The target is bacterial pantothenate synthetase, with this sequence: MRFLLKVTIPTEAGNAGIKSGKLMKTIQSALEQLKPEAAYFTEVDGKRTGFIVTDLKNPSQIPAVAEPFFLGLDATVEFHPAMTPEDLMKAGPGIEQAVKTYGSM

The starting design is an 86-residue minibinder: SRLSPSDRAFLMSLQAAMIFMAYLDEASPEVVEFVREQLERARGRARSSDPARREAGRIARGMLREMLDREGFFSDEDRAELERLL

The site spans a helical stretch of the target and the strands beside it. Its centre is hydrophobic, formed by target Ile18, Leu23, Met24, Ile27, Leu31 and Phe41, and its polar rim includes Lys19, Lys25, Gln28, Glu32 and Arg48. The binder's first helix lays Ala16, Ala17 and Phe20 on the centre. From its second helix, Gln38 and Arg41 hydrogen-bond to target Gln28, and Arg41 also forms a salt bridge with target Glu32. All structures and effects described here are model predictions, untested by experiment.

The first mutant has alanine in place of Pro5, leucine in place of Phe10 and tryptophan in place of Phe20, which is predicted to leave it binding far less tightly. In the starting binder's first helix, Pro5 rests on target Lys35, Phe10 grazes the rim, and Phe20 nestles among target Ile18, Leu23, Ile27 and Phe41. The mutant cannot be placed reliably on the target. Tryptophan may be too bulky, but the three swaps cannot be judged separately.

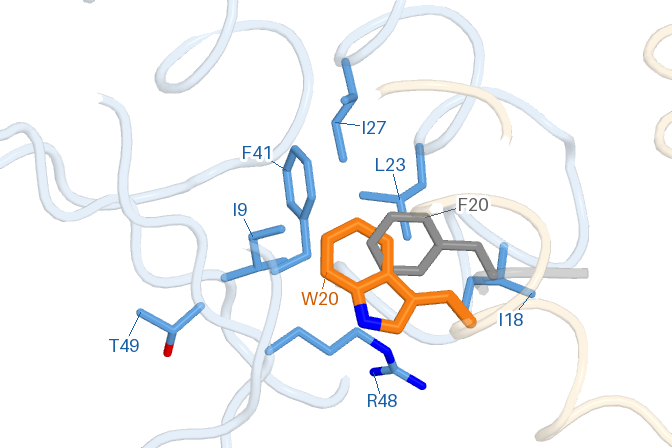
Tryptophan in place of binder Phe20, with the old side chain gray, the new one orange and target residues, including Ile18, Leu23, Ile27 and Phe41, blue. Dashes in these pictures mark polar contacts in a single prediction; the text goes by what most predictions agree on, which may be fewer bonds.

If alanine were put in place of Gln15 in the starting design, binding would be expected to suffer. Neither side chain keeps a contact with the target from this first-helix position, and the only gain is binder Met12 meeting target Ala39. The contacts do not explain the loss.

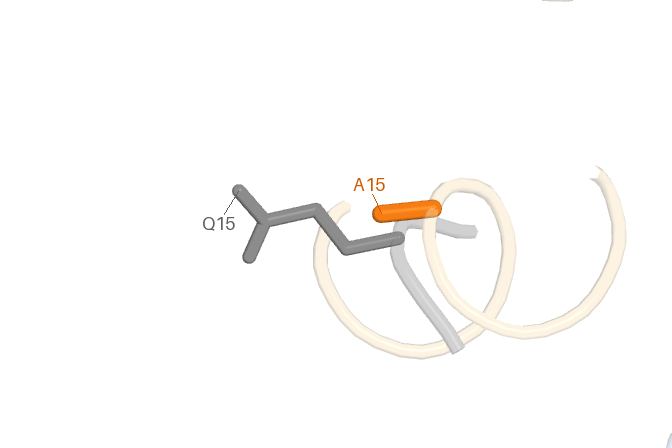
Alanine in place of binder Gln15, with no target residue near enough to draw.

With glutamine in place of Met12, threonine in place of Ser28 and alanine in place of Glu30, the binder is predicted to grip better. In the loop between its helices, Thr28 packs against target Lys19 and hydrogen-bonds to its backbone, where serine only brushed it. Ala30, on the second helix, settles against target Ser20, while Gln12 makes lighter contact with target Ala38 than methionine did. A closer fit around the loop may be the reason, though no swap is tested alone. All three are carried forward.

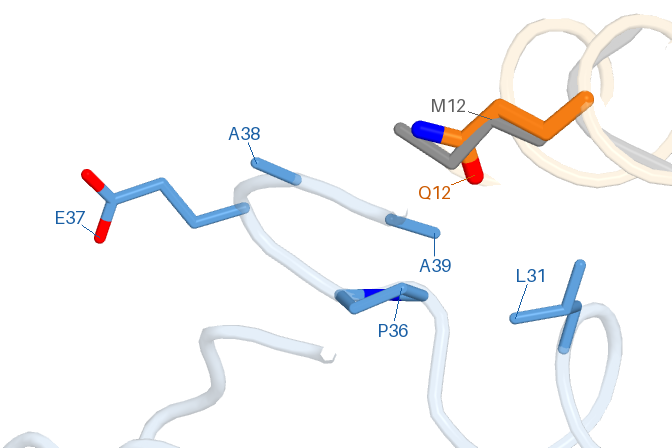
Glutamine in place of binder Met12, beside target Leu31, Pro36, Ala38 and Ala39.

Grafting arginine in place of Ala16, tyrosine in place of Phe20 and glutamine in place of Ala30 onto the best design so far greatly loosens its predicted grip. Binder Ala16 and Phe20 both lay against target Phe41, and Ala30 against target Ser20, but now no dependable bound arrangement emerges. Burying a charge or a hydroxyl without a partner is costly, which may count against arginine and tyrosine here.

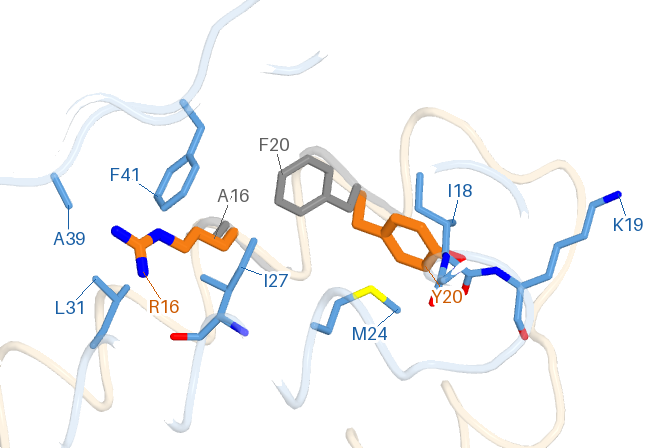
Tyrosine in place of binder Phe20 and arginine in place of Ala16, overlaid on the earlier design's pose near target Ile18, Met24, Ile27 and Phe41.

Alanine in place of Gln12, valine in place of Ile19 and glutamate in place of Ala30 probably leave the binder holding less tightly, as modelled. Position 12 still makes only glancing contacts, the shorter Val19 loses a light touch on target Phe41, and Glu30 still meets target Ser20. Trimming two first-helix side chains may leave the hydrophobic centre less well covered.

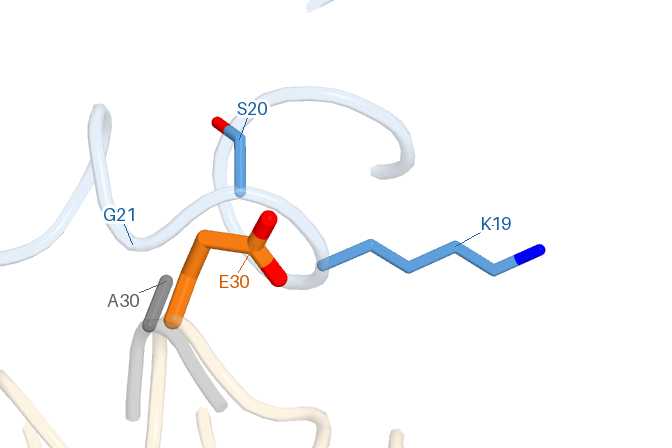
Glutamate in place of binder Ala30, beside target Lys19, Ser20 and Gly21.

If the binder had isoleucine in place of Phe10, methionine in place of Gln12 and arginine in place of Phe34, its predicted binding would be severely compromised. The first two positions touched the target lightly, whereas Phe34, on the second helix, lay across target Met24, Lys25 and Gln28. The mutant has no trustworthy pose, so one can only suspect the exchange of an aromatic ring for a positive charge beside that lysine.

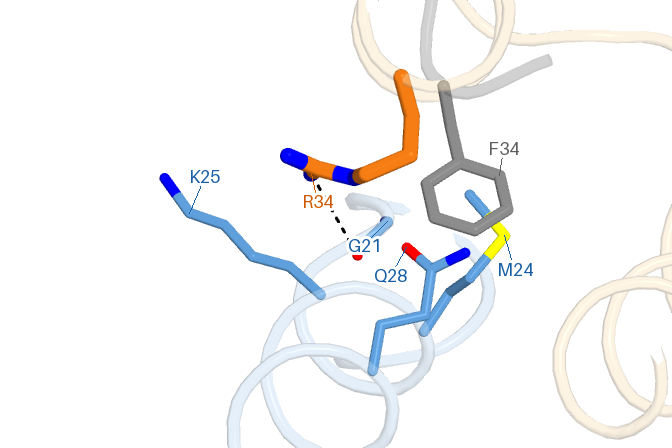
Arginine in place of binder Phe34, near target Met24, Lys25 and Gln28.

With valine in place of Pro5 and glutamine in place of Glu37, the computed grip is much worse. Val5 keeps proline's contact with target Lys35, but neutral Gln37 gives up the second helix's salt bridge to target Lys25, and binder Ala9 slips off target Leu31. Both the lost charge pair and the loss of a rigid proline near the start of the first helix could contribute.

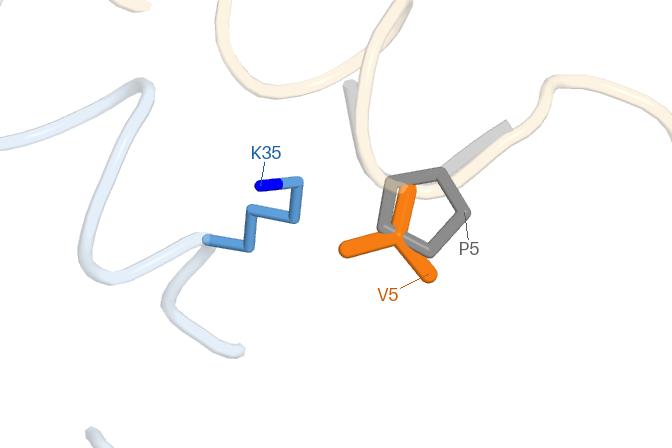
Valine in place of binder Pro5, next to target Lys35.

Putting methionine in place of Ala9 in the best design so far sharply weakens its predicted hold. The longer side chain keeps alanine's contacts with target Leu31 and Glu32 and adds Pro36, yet further along the first helix, binder Phe20 parts from target Phe41. The extra bulk may lever the helix out of position, gaining a contact at the edge at the centre's expense.

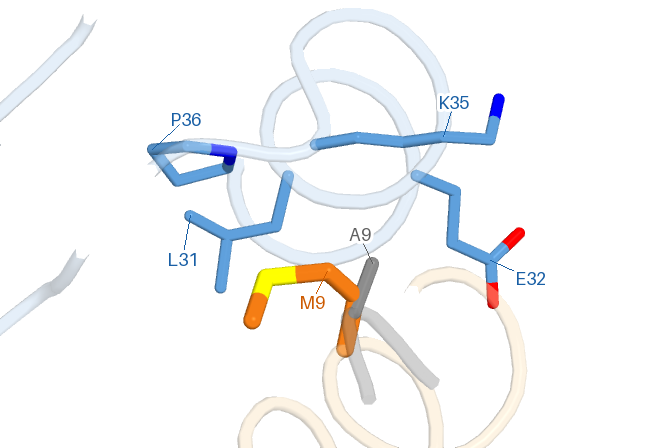
Methionine in place of binder Ala9, among target Leu31, Glu32, Lys35 and Pro36.

Leucine in place of Phe10, threonine in place of Ala17 and tryptophan in place of Phe20 are expected to leave the binder far less tightly bound. Leu10 stays peripheral, and Thr17 meets target Met24 as alanine did. Trp20 keeps most of phenylalanine's neighbours but loses target Ile27, suggesting that the larger ring sits less deeply. Threonine, a poorer helix former than alanine, may add to the cost.

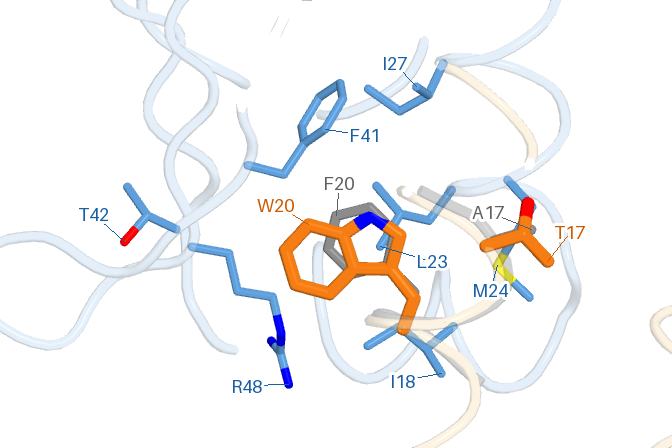
Tryptophan in place of binder Phe20 and threonine in place of Ala17, with target Ile18, Leu23, Met24, Ile27 and Phe41.

If the design carried serine in place of Ala16 and leucine in place of both Phe20 and Ala30, binding would be expected to fall steeply. No convincing complex is found, so the fate of the old contacts with target Phe41, its neighbours and Ser20 is unclear. Plausibly, leucine underfills the space the ring occupied, while serine brings a hydroxyl to a nonpolar surface.

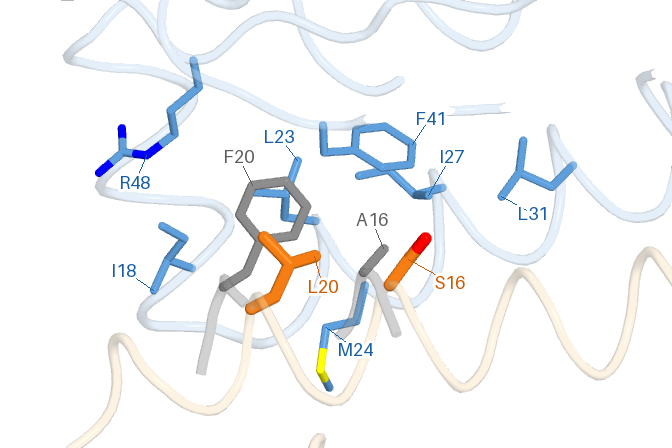
Leucine in place of binder Phe20 and serine in place of Ala16, with target Leu23, Ile27, Leu31 and Phe41.

With tyrosine in place of Ala9, the binder is predicted to grip far worse. Alanine fitted against target Leu31 and Glu32, while this mutant finds no clear seat on the target. Methionine and tyrosine differ chemically but are both large, so the likeliest reading is that position 9 has little spare room.

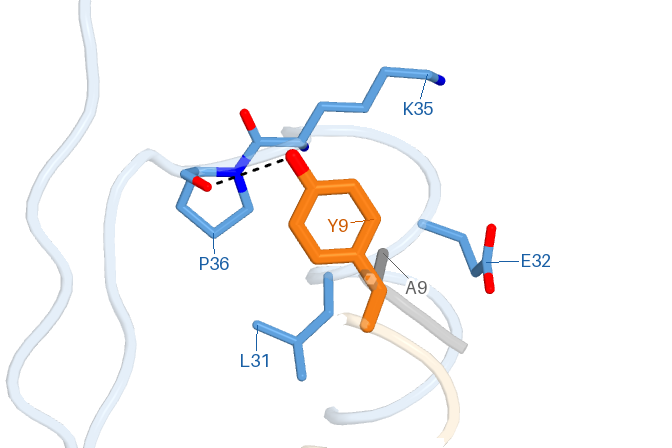
Tyrosine in place of binder Ala9, near target Leu31, Glu32, Lys35 and Pro36.

Grafting leucine in place of Ala30 and glutamate in place of Val31 onto the best design so far loosens its modelled grip greatly. Leu30 still meets target Ser20, and Glu31 presses on target Met24, which valine only skimmed. Although some contacts form elsewhere, binder Phe20 loses target Ile18 and Arg48, and binder Ala9 loses target Leu31. These second-helix swaps seem to unsettle the first helix, perhaps by bringing a charge to the hydrophobic patch.

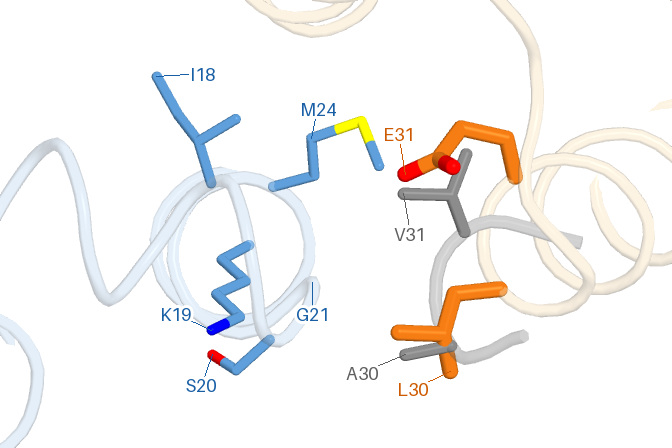
Leucine in place of binder Ala30 and glutamate in place of Val31, beside target Ile18, Lys19, Ser20 and Met24.

Threonine in place of Ser13 is predicted to leave the binder holding more tightly. This first-helix residue still lies against target Gln28, though serine's hydrogen bond is gone. Binder Gln15 now meets target Phe41 and hydrogen-bonds to its backbone, binder Met21 takes over target Ile18 from Phe20 and Tyr23, and binder Ala9 leaves target Glu32. The added methyl group may nudge the helix into a better overall fit. Thr13 is kept.

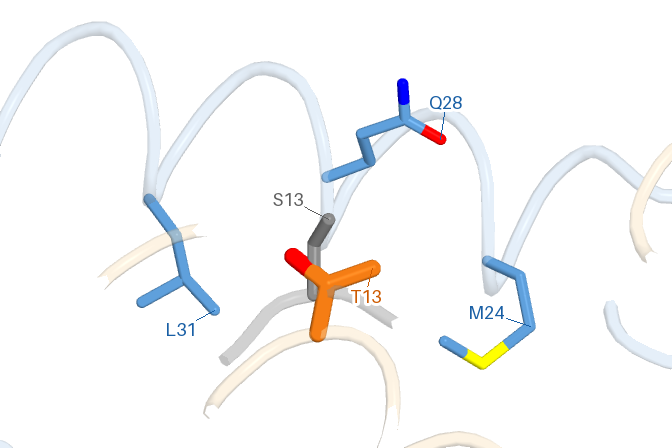
Threonine in place of binder Ser13, with target Met24, Gln28 and Leu31.

If this updated design had isoleucine in place of Gln15 and serine in place of Arg41, its computed binding would be badly compromised. Neither new residue holds a contact, so the hydrogen bond to the backbone of target Phe41 and the salt bridge to target Glu32 both vanish. Packing shifts elsewhere, apparently without making up for these polar links.

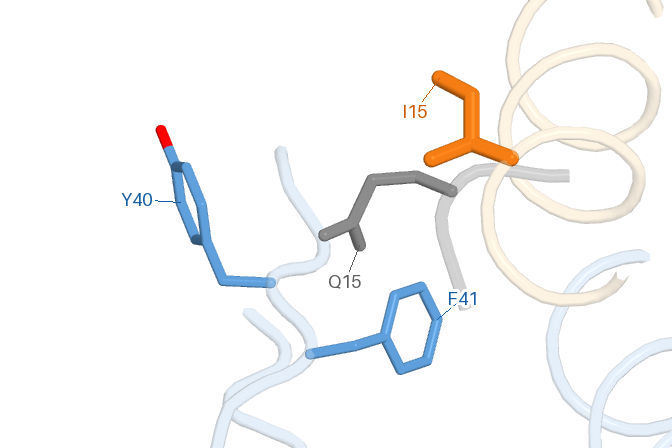
Isoleucine in place of binder Gln15, near target Tyr40 and Phe41.

With leucine in place of Met21 and threonine in place of Val32, the predicted grip improves. Leu21, late in the first helix, only grazes target Ile18 and Met24, where methionine leaned on Ile18. Position 32, on the second helix, has no lasting target contact either way. Binder Phe20 gains target Met24, while binder Gln15 lets go of target Phe41. Leucine may let the neighbouring ring settle better, but the contacts give no firm explanation. Both swaps are carried forward.

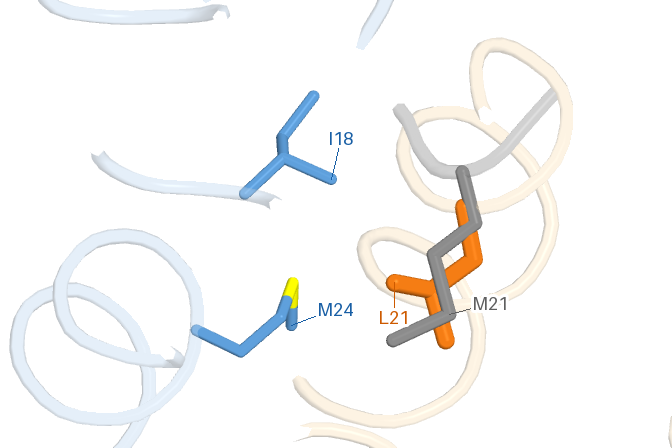
Leucine in place of binder Met21, beside target Ile18 and Met24.

Introducing lysine in place of Glu37 into the best design so far loosens its expected grip. The salt bridge to target Lys25 disappears and Lys37 finds no other partner, which suggests that the charge pair is useful. The earlier mutant with glutamine here lost the same bridge.

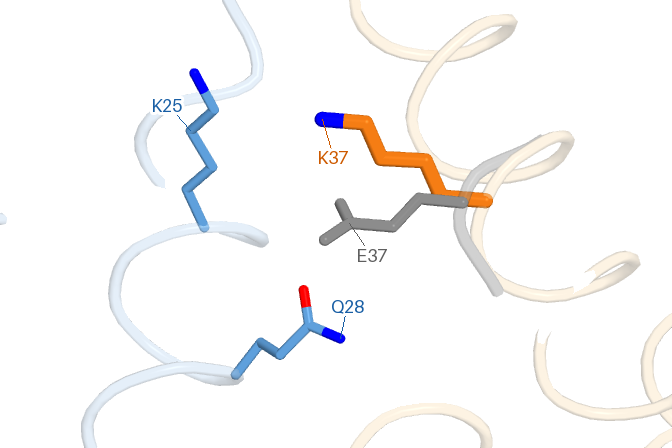
Lysine in place of binder Glu37, near target Lys25 and Gln28.

Arginine in place of Leu21 is predicted to leave the binder much less tightly bound. Leucine's light contacts with target Ile18 and Met24 go, while binder Phe34 gains target Lys25. Such small changes hardly account for so large an effect, and the cost may lie in putting a charge in nonpolar surroundings.

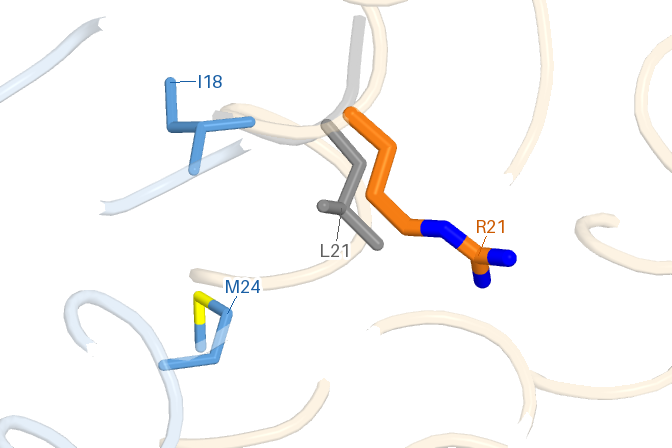
Arginine in place of binder Leu21, beside target Ile18 and Met24.

The best design overall carries Gln12, Thr13, Leu21, Thr28, Ala30 and Thr32. Its interface is modelled with confidence, and it is predicted to bind far better than the starting design: SRLSPSDRAFLQTLQAAMIFLAYLDEATPAVTEFVREQLERARGRARSSDPARREAGRIARGMLREMLDREGFFSDEDRAELERLL

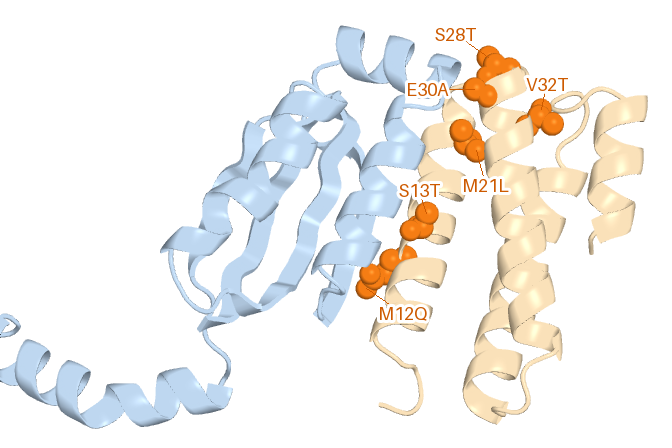
The whole final complex, with the target pale blue, the binder pale orange and side chains that differ from the start as orange spheres.

Against this target, the predictions favor a helix lying close on the hydrophobic centre, with binder Phe20 against target Leu23, Met24, Ile27, Phe41 and Arg48. Alanines at binder positions 9, 16 and 17 face target Leu31, Phe41 and Met24, and the case for staying small is clearest at 9. Threonine is preferred to serine at 13, and a nonpolar residue such as leucine suits 21. At the rim, the favored design pairs binder Glu37 with target Lys25, Arg41 with target Glu32, Gln38 with target Gln28, Thr28 with the backbone of target Lys19, and Ala30 with target Ser20.

The predictions argue against bulk at binder position 9, alanine at 15, and positive charge at 21 or 37. Every mutant that replaces Phe20 or Ala16, or enlarges Ala30, also fares worse, though always alongside other swaps, so these residues are best left as they are.